Mutating a nanobody against an Acinetobacter C39 peptidase domain

The target was a cysteine peptidase family C39 domain-containing protein from Acinetobacter, possibly a single domain of it, with this sequence: MSIKVKRIIQEDSTGCGLACVAMITNLTYSEVKKEAIKRSIIKPSKSFYTTSNNLIRLLSILDVQAKKGRAVKKWESIKSLSIVAINFREKSNTWHWVVYVPDTNIGYVLDPNKKIKTEKRVDLSRMALRSYIPIVV

The starting binder was a 116-residue nanobody: EVKLVESGGGLVQPGGSLRLSCAASGSTGRVIVMGWYRQTPGKQRDLVADISIFGRIDYGDSVKGRFTISRDNTKNTVYLQMNSLKPEDTAVYYCYGKFAILGDYWGQGTQVTVSS

Structure prediction before any mutation:
């Protein structure tokens, strides 16, 4: 099986979840955002934060099955292509969404933040795990 | 993993018609776009027609009104009906597929030659 997911940069400061869905579905960020608004998953506003349930619903609408979000402490526990919540901040109740691509040697992260210069991040210990949404491939 | 197989090319006289088909085989995640590009020697591949998951159909300007793309979702197959063919339609026609999770794929190409 050959996963060929490409990194897509979020076009809104709060759009990391939408960008992760775009990566998984091989759609543009704009196409995913437009569909999410059309289907009332997010509102047409300046803030496009997404919950785990928002992402699962959006993927389902785009005919990609995902499993329920699960807490996780170790990257090696993530065995499948996944959307992963990292760097949870309790005070603001915010986190960052990234795509994790597992591999037999070293898995990598596709980070939608434009400030990250690395296309495929392998500095996994620098990203504080919170939870993940397994993608059914 | 995904294989795109074109058929239906060949030699036809000006004003004639051809029907191309392209079947996606193997493990094919969700099909986002399927379509056709064409290429003459020394030039880039140009869009001929594509059809997307959202039902949008796009045609290259030079083929509008003459070519029709359609899709059979049950077979992951796309068809290109080419009518009123002209010598300038002579090219290698490549099937193109964009798939969720699995990325983008090209077929091997099928020659279409329009000559009297």
């Amino acid at each position: 099986m050959s996963i060929k997911v490409k990194r897509i940069i979020q076009e809104d400061s709060t759009g990391c979840g939408l960008a992760c869905v775009a990566m998984i579905t091989n759609l543009t960020y704009s196409e995913v955002k437009k569909e999410a608004i059309k289907r009332s998953i997010i509102k047409p506003s300046k803030s496009f934060y997404t919950t785990s349930n928002n992402l699962i619903r959006l993927l389902s609408i785009l005919d990609v099955q995902a499993k329920k979000g699960r807490a996780v402490k170790k990257w090696e526990s993530i065995k499948s292509l996944s959307i992963v919540a990292i760097n949870f901040r309790e005070k603001s109740n915010t986190w960052h969404w990234v795509v994790y691509v597992p591999d037999t040697n070293i898995g990598y992260v596709l980070d939608p933040n434009k400030k990250i210069k690395t296309e495929k991040r392998v500095d996994l210990s620098r990203m504080a795990l919170r939870s993940y949404i397994p993608i059914v491939v | 993993e995904v294989k795109l197989v074109e058929s239906g090319g060949g030699l036809v006289q000006p004003g004639g018609s051809l029907r191309l088909s392209c079947a996606a085989s193997g493990s094919t995640g969700r099909v986002i776009v399927m379509g056709w590009y064409r290429q003459t020697p020394g030039k880039q591949r140009d869009l001929v027609a594509d059809i997307s998951i959202f039902g949008r159909i796009d045609y290259g300007d030079s083929v509008k009104g003459r070519f029709t793309i359609s899709r059979d979702n049950t077979k992951n197959t796309v068809y290109l009906q080419m009518n009123s063919l002209k010598p300038e339609d002579t090219a290698v026609y490549y099937c193109y597929g964009k798939f969720a999770i699995l990325g983008d794929y090209w077929g091997q190409g099928t020659q279409v030659t329009v000559s009297s």

The site comprised the target's N-terminal residues M1 to K6, a stretch from I24 to E35, the segment L62 to V64, L81 and the C-terminal residues. The binder's CDR1 and CDR2 lay against target L27, E35, L62 and D63. In CDR3, binder I101 packed against target I3, L81 and V137 and made backbone-to-backbone hydrogen bonds with target K4 and I24, while binder K98, F99 and D104 hydrogen-bonded to target N26.

All structures and outcomes here were computed, not measured. Numbering is sequential along each chain rather than by an antibody scheme. Each step mutated the reference, the best binder so far, and was compared with it.

Step 1 was I32F+K98A. Binder I32 had packed against target L27, and K98 had both packed against and hydrogen-bonded to target N26. The pair was computed to be strongly unfavorable, with no reliable binding pose. Crowding by the ring or removal of the lysine's contacts could have been responsible.

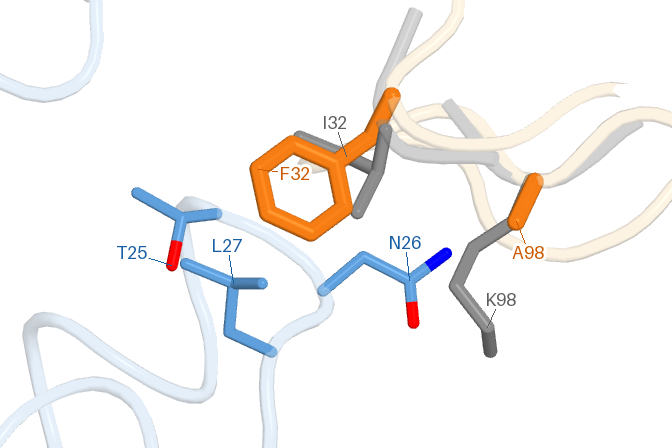
I32F+K98A laid onto the earlier pose near target T25, N26 and L27, with old side chains gray, new ones orange and target residues blue. Here and below, any dashes link polar atoms that lie close in one sampled model; some don't hold up in repeat predictions, and the text doesn't count them.

Step 2 combined F54L+A100L. Binder F54 had rested on target L27, E35 and L62, and A100 on target T25. A large loss was predicted, and the complex could not be modelled with confidence. One side chain had shrunk and the other had grown, and this step alone could not say which mattered.

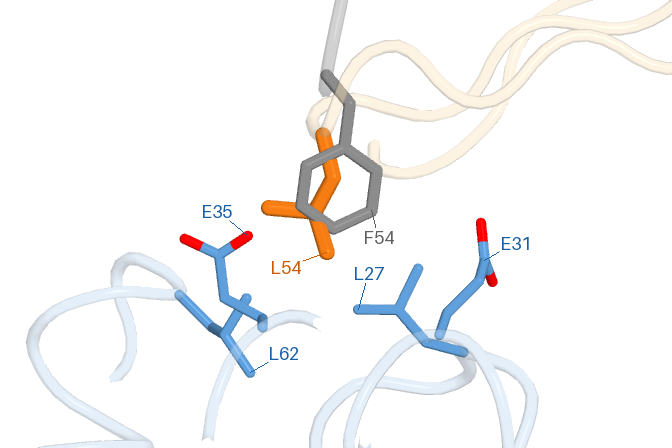
F54L beside target L27, E31, E35 and L62.

In step 3, F99L+Y105L replaced two aromatic residues. Binder F99 had bonded to target N26 through its backbone, while Y105 only grazed target S2 and K4. The variant was predicted to bind worse. The backbone bond survived, L105 made no lasting contact, and binder L102 now packed on target M1. These small differences did not explain the loss.

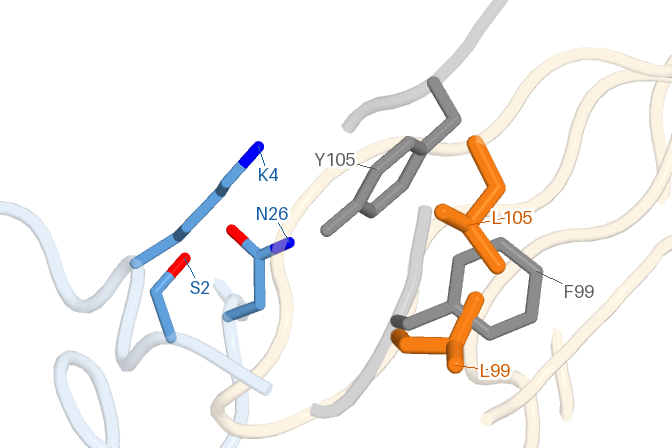
F99L+Y105L with target S2, K4 and N26.

Step 4, F54W+A100L, enlarged both the ring lying on target L27, E35 and L62 and the alanine against target T25. Predicted binding was far worse, again without a credible pose. A100L had now accompanied both a smaller and a larger residue 54, which cast suspicion on it.

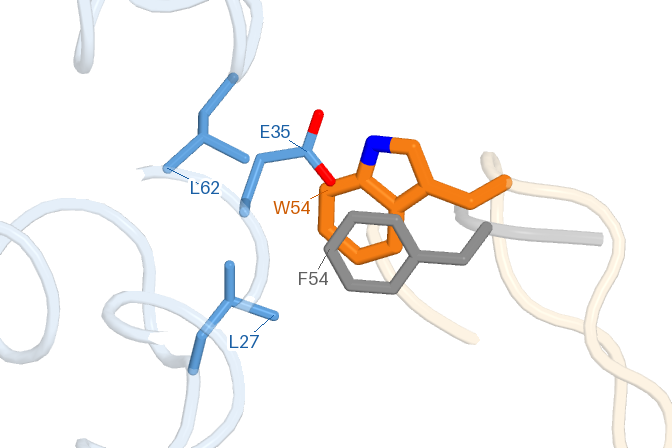
F54W near target L27, E35 and L62.

Step 5 tried F54Y+A100I at those same contacts, adding a hydroxyl to the ring and a branched side chain next to target T25. It was computed to be highly unfavorable, and no dependable pose emerged. All three enlargements of A100 had ended alike, suggesting little room there, although each had come with a change at 54.

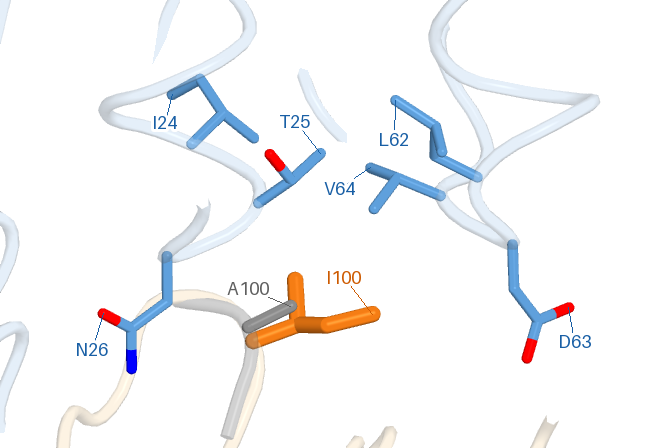
A100I among target I24, T25, N26, L62, D63 and V64.

Step 6 was R30K+F54L. Binder R30 had packed on target D63 and formed a salt bridge with it, and F54 had covered target L27, E35 and L62. Predicted binding was essentially unchanged, so the starting design remained the reference. K30 only brushed target D63, and L54 kept target E35 and L62 but let go of L27. Neither the salt bridge nor the ring seemed essential, which pointed to A100L as the trouble in step 2.

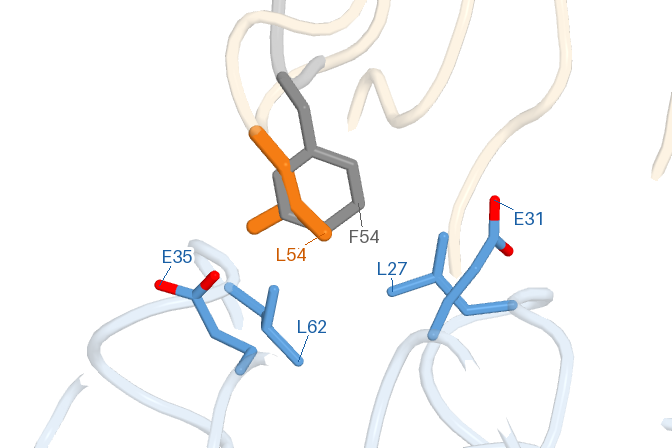
F54L alongside target L27, E31, E35 and L62.

Step 7 paired the same mutation of the F54 ring with one in CDR3, as F54L+L102I. Binder L102 had made only glancing contact with target S2 and K4. The result was a predicted gain, and this variant became the reference. L54 again packed on target E35 and L62, and I102 packed on target M1. Isoleucine branches closer to the backbone than leucine and may have fitted better against the methionine, though neither mutation was tested alone.

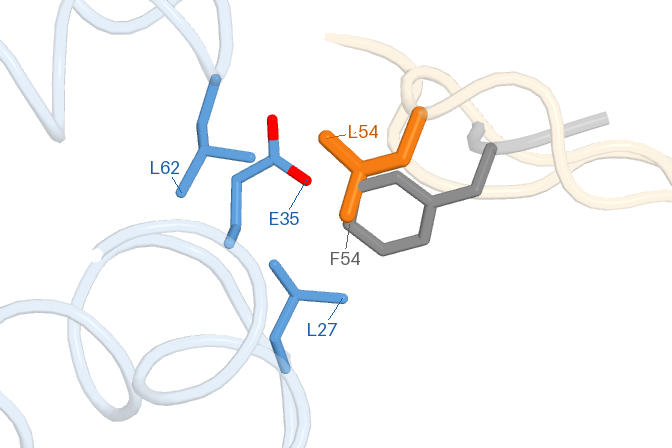
F54L with target L27, E35 and L62.

Step 8 introduced I102D+D104Y, where binder I102 had packed on target M1 and D104 had hydrogen-bonded to target N26. The variant was predicted to bind much worse. D102 hardly reached target M1 and S2, Y104 had no stable partner, and binder K98 stopped packing on target N26. CDR2 gained contacts, with binder S52 bonding to target E31 and L54 packing on target L27 and E31. These apparently could not offset putting a charge beside a methionine and removing a carboxylate from an amide.

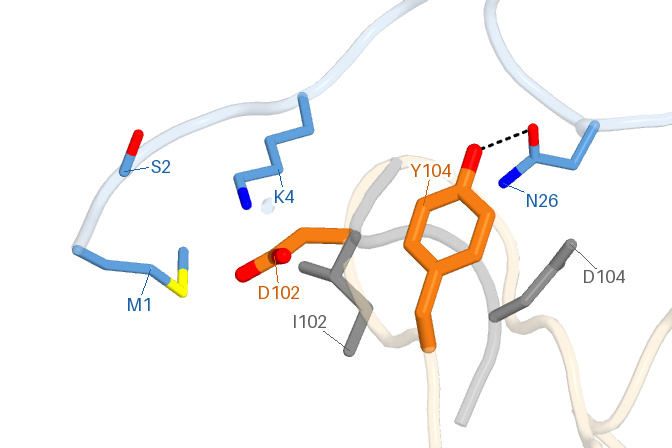
I102D+D104Y near target M1, S2, K4 and N26.

Step 9 was R30K+G103R. In the reference, binder R30 packed on target D63, and G103 lay in faint contact with target K4 and N26. The pair was computed to be unfavorable. The pose shifted, with K30 making a backbone hydrogen bond to target D63, CDR2 adding contacts to target T28 and E31, and R103 finding no steady partner. Binder I101 lost its backbone bond to target K4, I102 left target M1, and D104 lost target N26. Since R30K had been tolerated in step 6, replacing the glycine was the likelier cause.

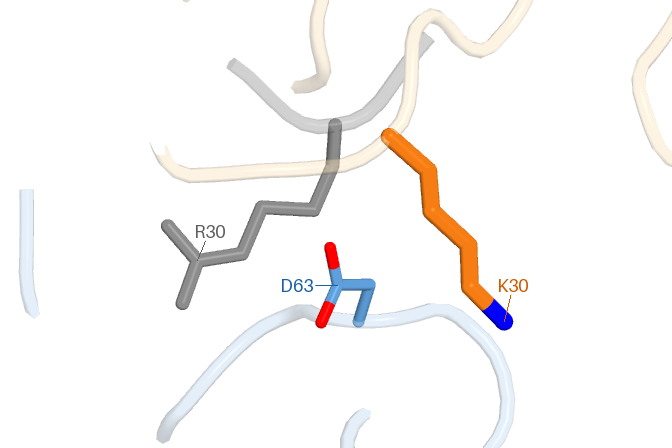
R30K at target D63, with the old binder laid onto the new pose.

In step 10, F99Y+G103V altered the residue whose backbone bonded to target N26 and the glycine skirting target K4 and N26. A loss was predicted. Y99 kept the backbone bond, V103 packed on target K4, and CDR2 added contacts to target L27 and E31. However, the bond from binder D104 to target N26 disappeared, perhaps because valine restricted the neighboring backbone.

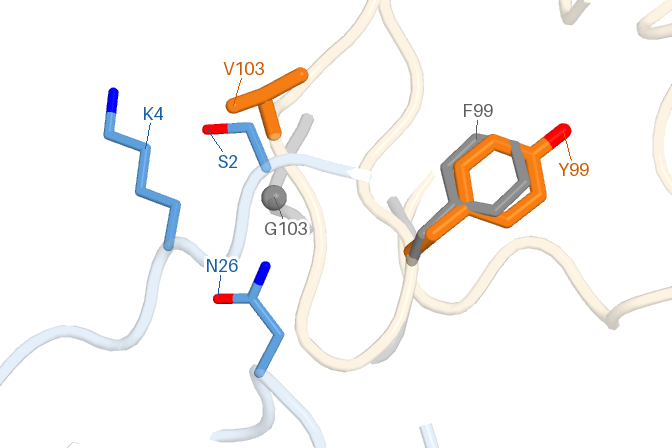
G103V+F99Y beside target S2, K4 and N26.

Step 11, F99Y+G103A, revisited these positions near target K4 and N26, adding only a methyl group to the glycine. This variant was also predicted to bind worse. A103 scarcely met target S2 and K4, Y99 kept its bond, and the same CDR2 contacts appeared. Binder D104 again lost target N26, as it had with every replacement of G103. The loop may have needed glycine's backbone freedom, though F99Y could have contributed.

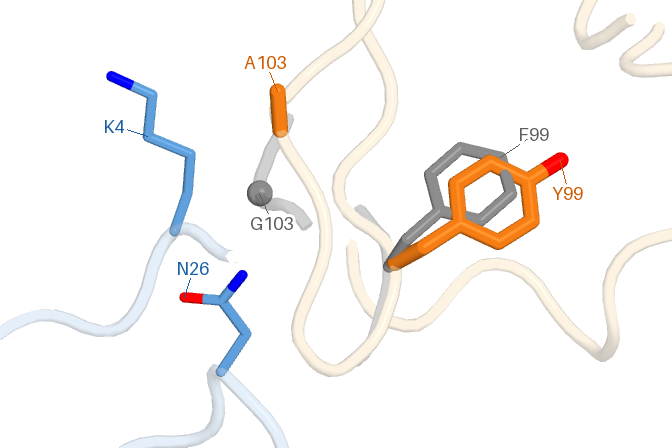
G103A+F99Y near target K4 and N26.

Step 12 made F99S+I102L, changing the backbone partner of target N26 and the residue packed on target M1. The predicted loss was large, with no trustworthy pose. L102 had been compatible with a pose in earlier designs, so F99S was the stronger suspect. The phenyl ring may have supported the CDR3 loop itself.

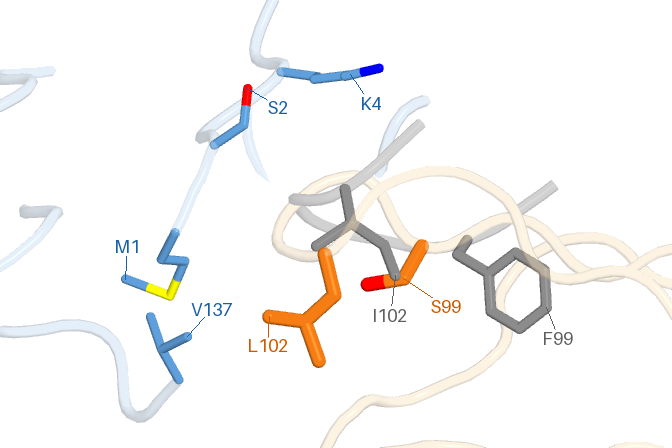
I102L+F99S with target M1, S2, K4 and V137.

Step 13 was I53V+G103P. Binder I53 had packed on target D63, and G103 had lightly touched target K4 and N26. The combination was computed to be very unfavorable, and the binder could not be placed confidently. Proline's rigid backbone would poorly suit a position needing flexibility, but the shortening of I53 could not be excluded as a cause.

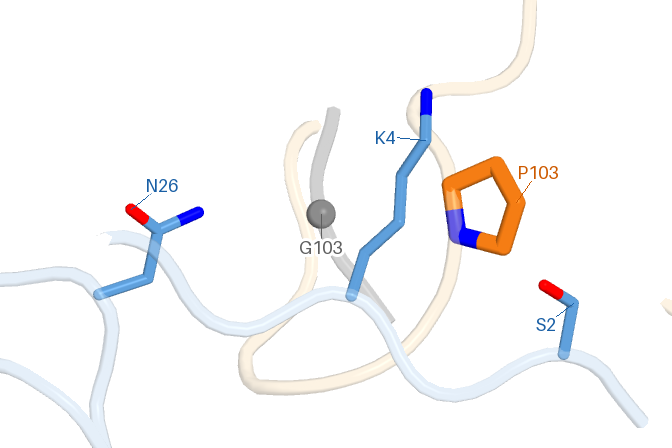
G103P near target S2, K4 and N26.

Step 14 tested K98R+I102L, whose original side chains packed on target N26 and M1, respectively. Binding was predicted to be worse. R98 stayed against target N26 and added a salt bridge to target E31, while L102 only skimmed target M1, S2 and K4. Weaker packing on the methionine may have outweighed the new ion pair, or arginine may itself have fitted less well.

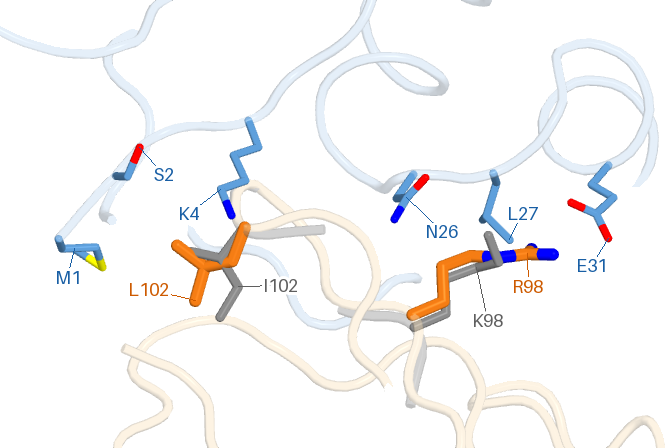
I102L+K98R among target M1, S2, K4, N26, L27 and E31.

Step 15, I32L+I102L, exchanged the isoleucines on target L27 and M1 for their isomer. It brought a large predicted loss. L32 packed on target T25 as well as L27, and L102 left target M1 and barely reached S2 and K4. The loss exceeded that of step 14, which shared I102L, hinting that leucine's shape was a poor match at 32 despite the extra contact.

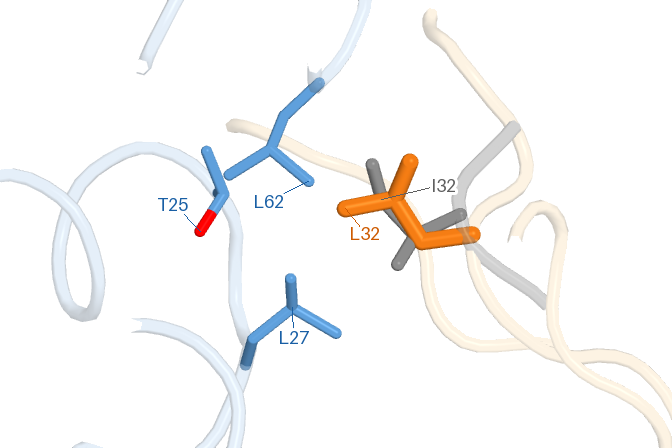
I32L beside target T25, L27 and L62.

In step 16, K98F+F99L changed two neighbors that met target N26, one by packing and one by a backbone bond. The variant was predicted to bind far worse. F98 still packed on target N26, but the pose moved and L99 lost its bond. Binder A100 left target T25, I101 lost its backbone bond to target I24, and I102 left target M1, although CDR2 gained contacts with target L27 and E31. F99L had kept its bond in step 3, so K98F probably helped displace the loop.

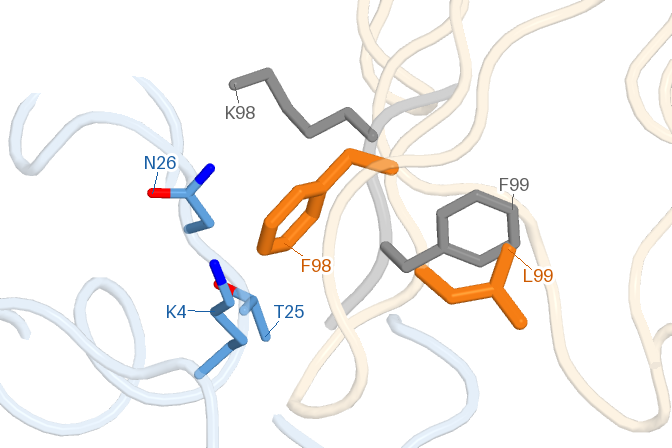
K98F+F99L with target K4, T25 and N26.

Step 17 was R30K+I32K, in which the old residues had packed on target D63 and L27, respectively. A large gain was predicted, and the variant became the reference. K30 barely met target D63, but K32 kept the packing on target L27 and hydrogen-bonded to the backbone of target L62. Binder D104 gained a salt bridge with target K6, S52 and L54 engaged target E31, and I101 gave up its packing on target I3. Lysine's hydrocarbon stem can cover a leucine while its amino group reaches a backbone carbonyl. That made I32K the likelier source of the gain, especially as R30K had accompanied none before, though it was not isolated.

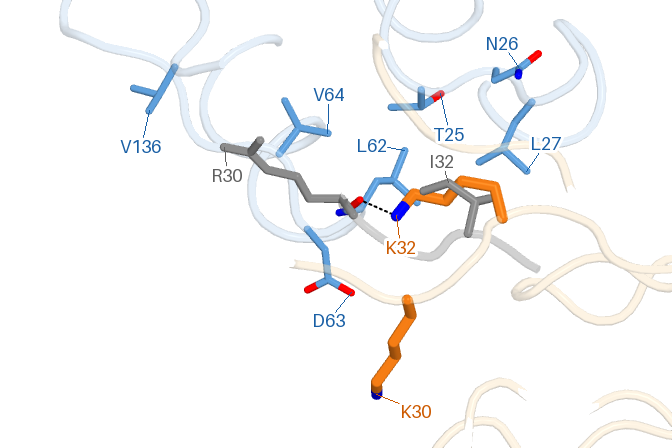
I32K+R30K near target T25, N26, L27, L62, D63, V64 and V136.

Step 18 applied K32L+G103E, replacing the lysine on target L27 and L62 and the glycine close to target K4 and N26. It was computed to be strongly unfavorable. L32 packed only on target T25, and E103 hydrogen-bonded to target S2. Binder L54, R56 and I101 added packing on target L27, T28 and I3, respectively, but A100 lost target T25 and D104 lost both target K6 and N26. Leucine may have displaced A100 from the threonine, while replacing the glycine again seemed to dislodge D104.

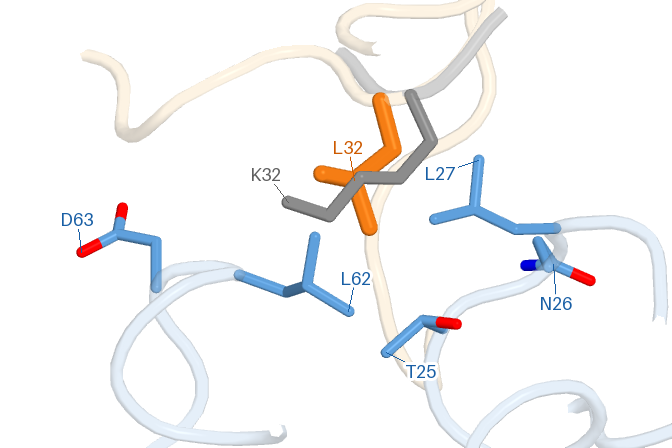
K32L among target T25, N26, L27, L62 and D63.

The best design was that of step 17, carrying R30K+I32K+F54L+L102I. It had a confidently modelled interface and was predicted to bind far better than the start. Its sequence was: EVKLVESGGGLVQPGGSLRLSCAASGSTGKVKVMGWYRQTPGKQRDLVADISILGRIDYGDSVKGRFTISRDNTKNTVYLQMNSLKPEDTAVYYCYGKFAIIGDYWGQGTQVTVSS

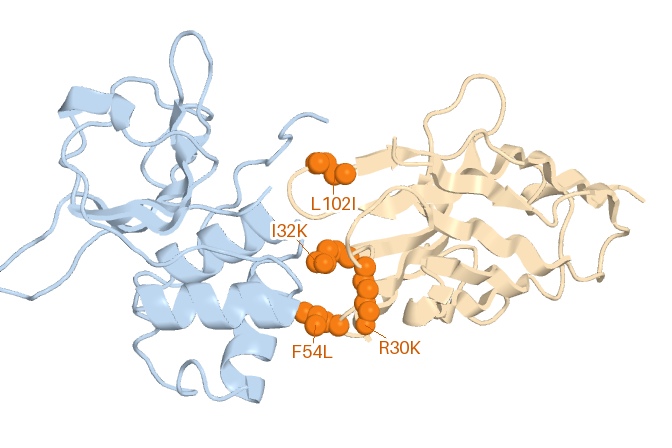
The final complex, with the target pale blue, the binder pale orange and the side chains that differ from the start as orange spheres.

The predictions favored a CDR3 fitted closely around target N26, which was hydrogen-bonded by binder K98, the F99 backbone and D104, with D104 also pairing with target K6. They favored phenylalanine at 99, a small alanine at 100 against target T25, isoleucine at 102 on target M1, and glycine at 103. Binder I101, never mutated, packed on target L81 and V137 and bonded to the backbone of target K4 and I24. Outside CDR3, they favored lysine at 32, spanning target L27 and the L62 backbone. Leucine sufficed at 54, while binder S52 and R56 supplied a hydrogen bond and a salt bridge to target E31.

With the caveat that every mutation came in a pair, the predictions argued against bulk at 100, leucine or phenylalanine at 32, aspartate at 102, and replacing K98, F99, G103 or D104. Extra contacts with target E31 appeared in predicted gains and losses alike, and were no substitute for keeping CDR3 seated.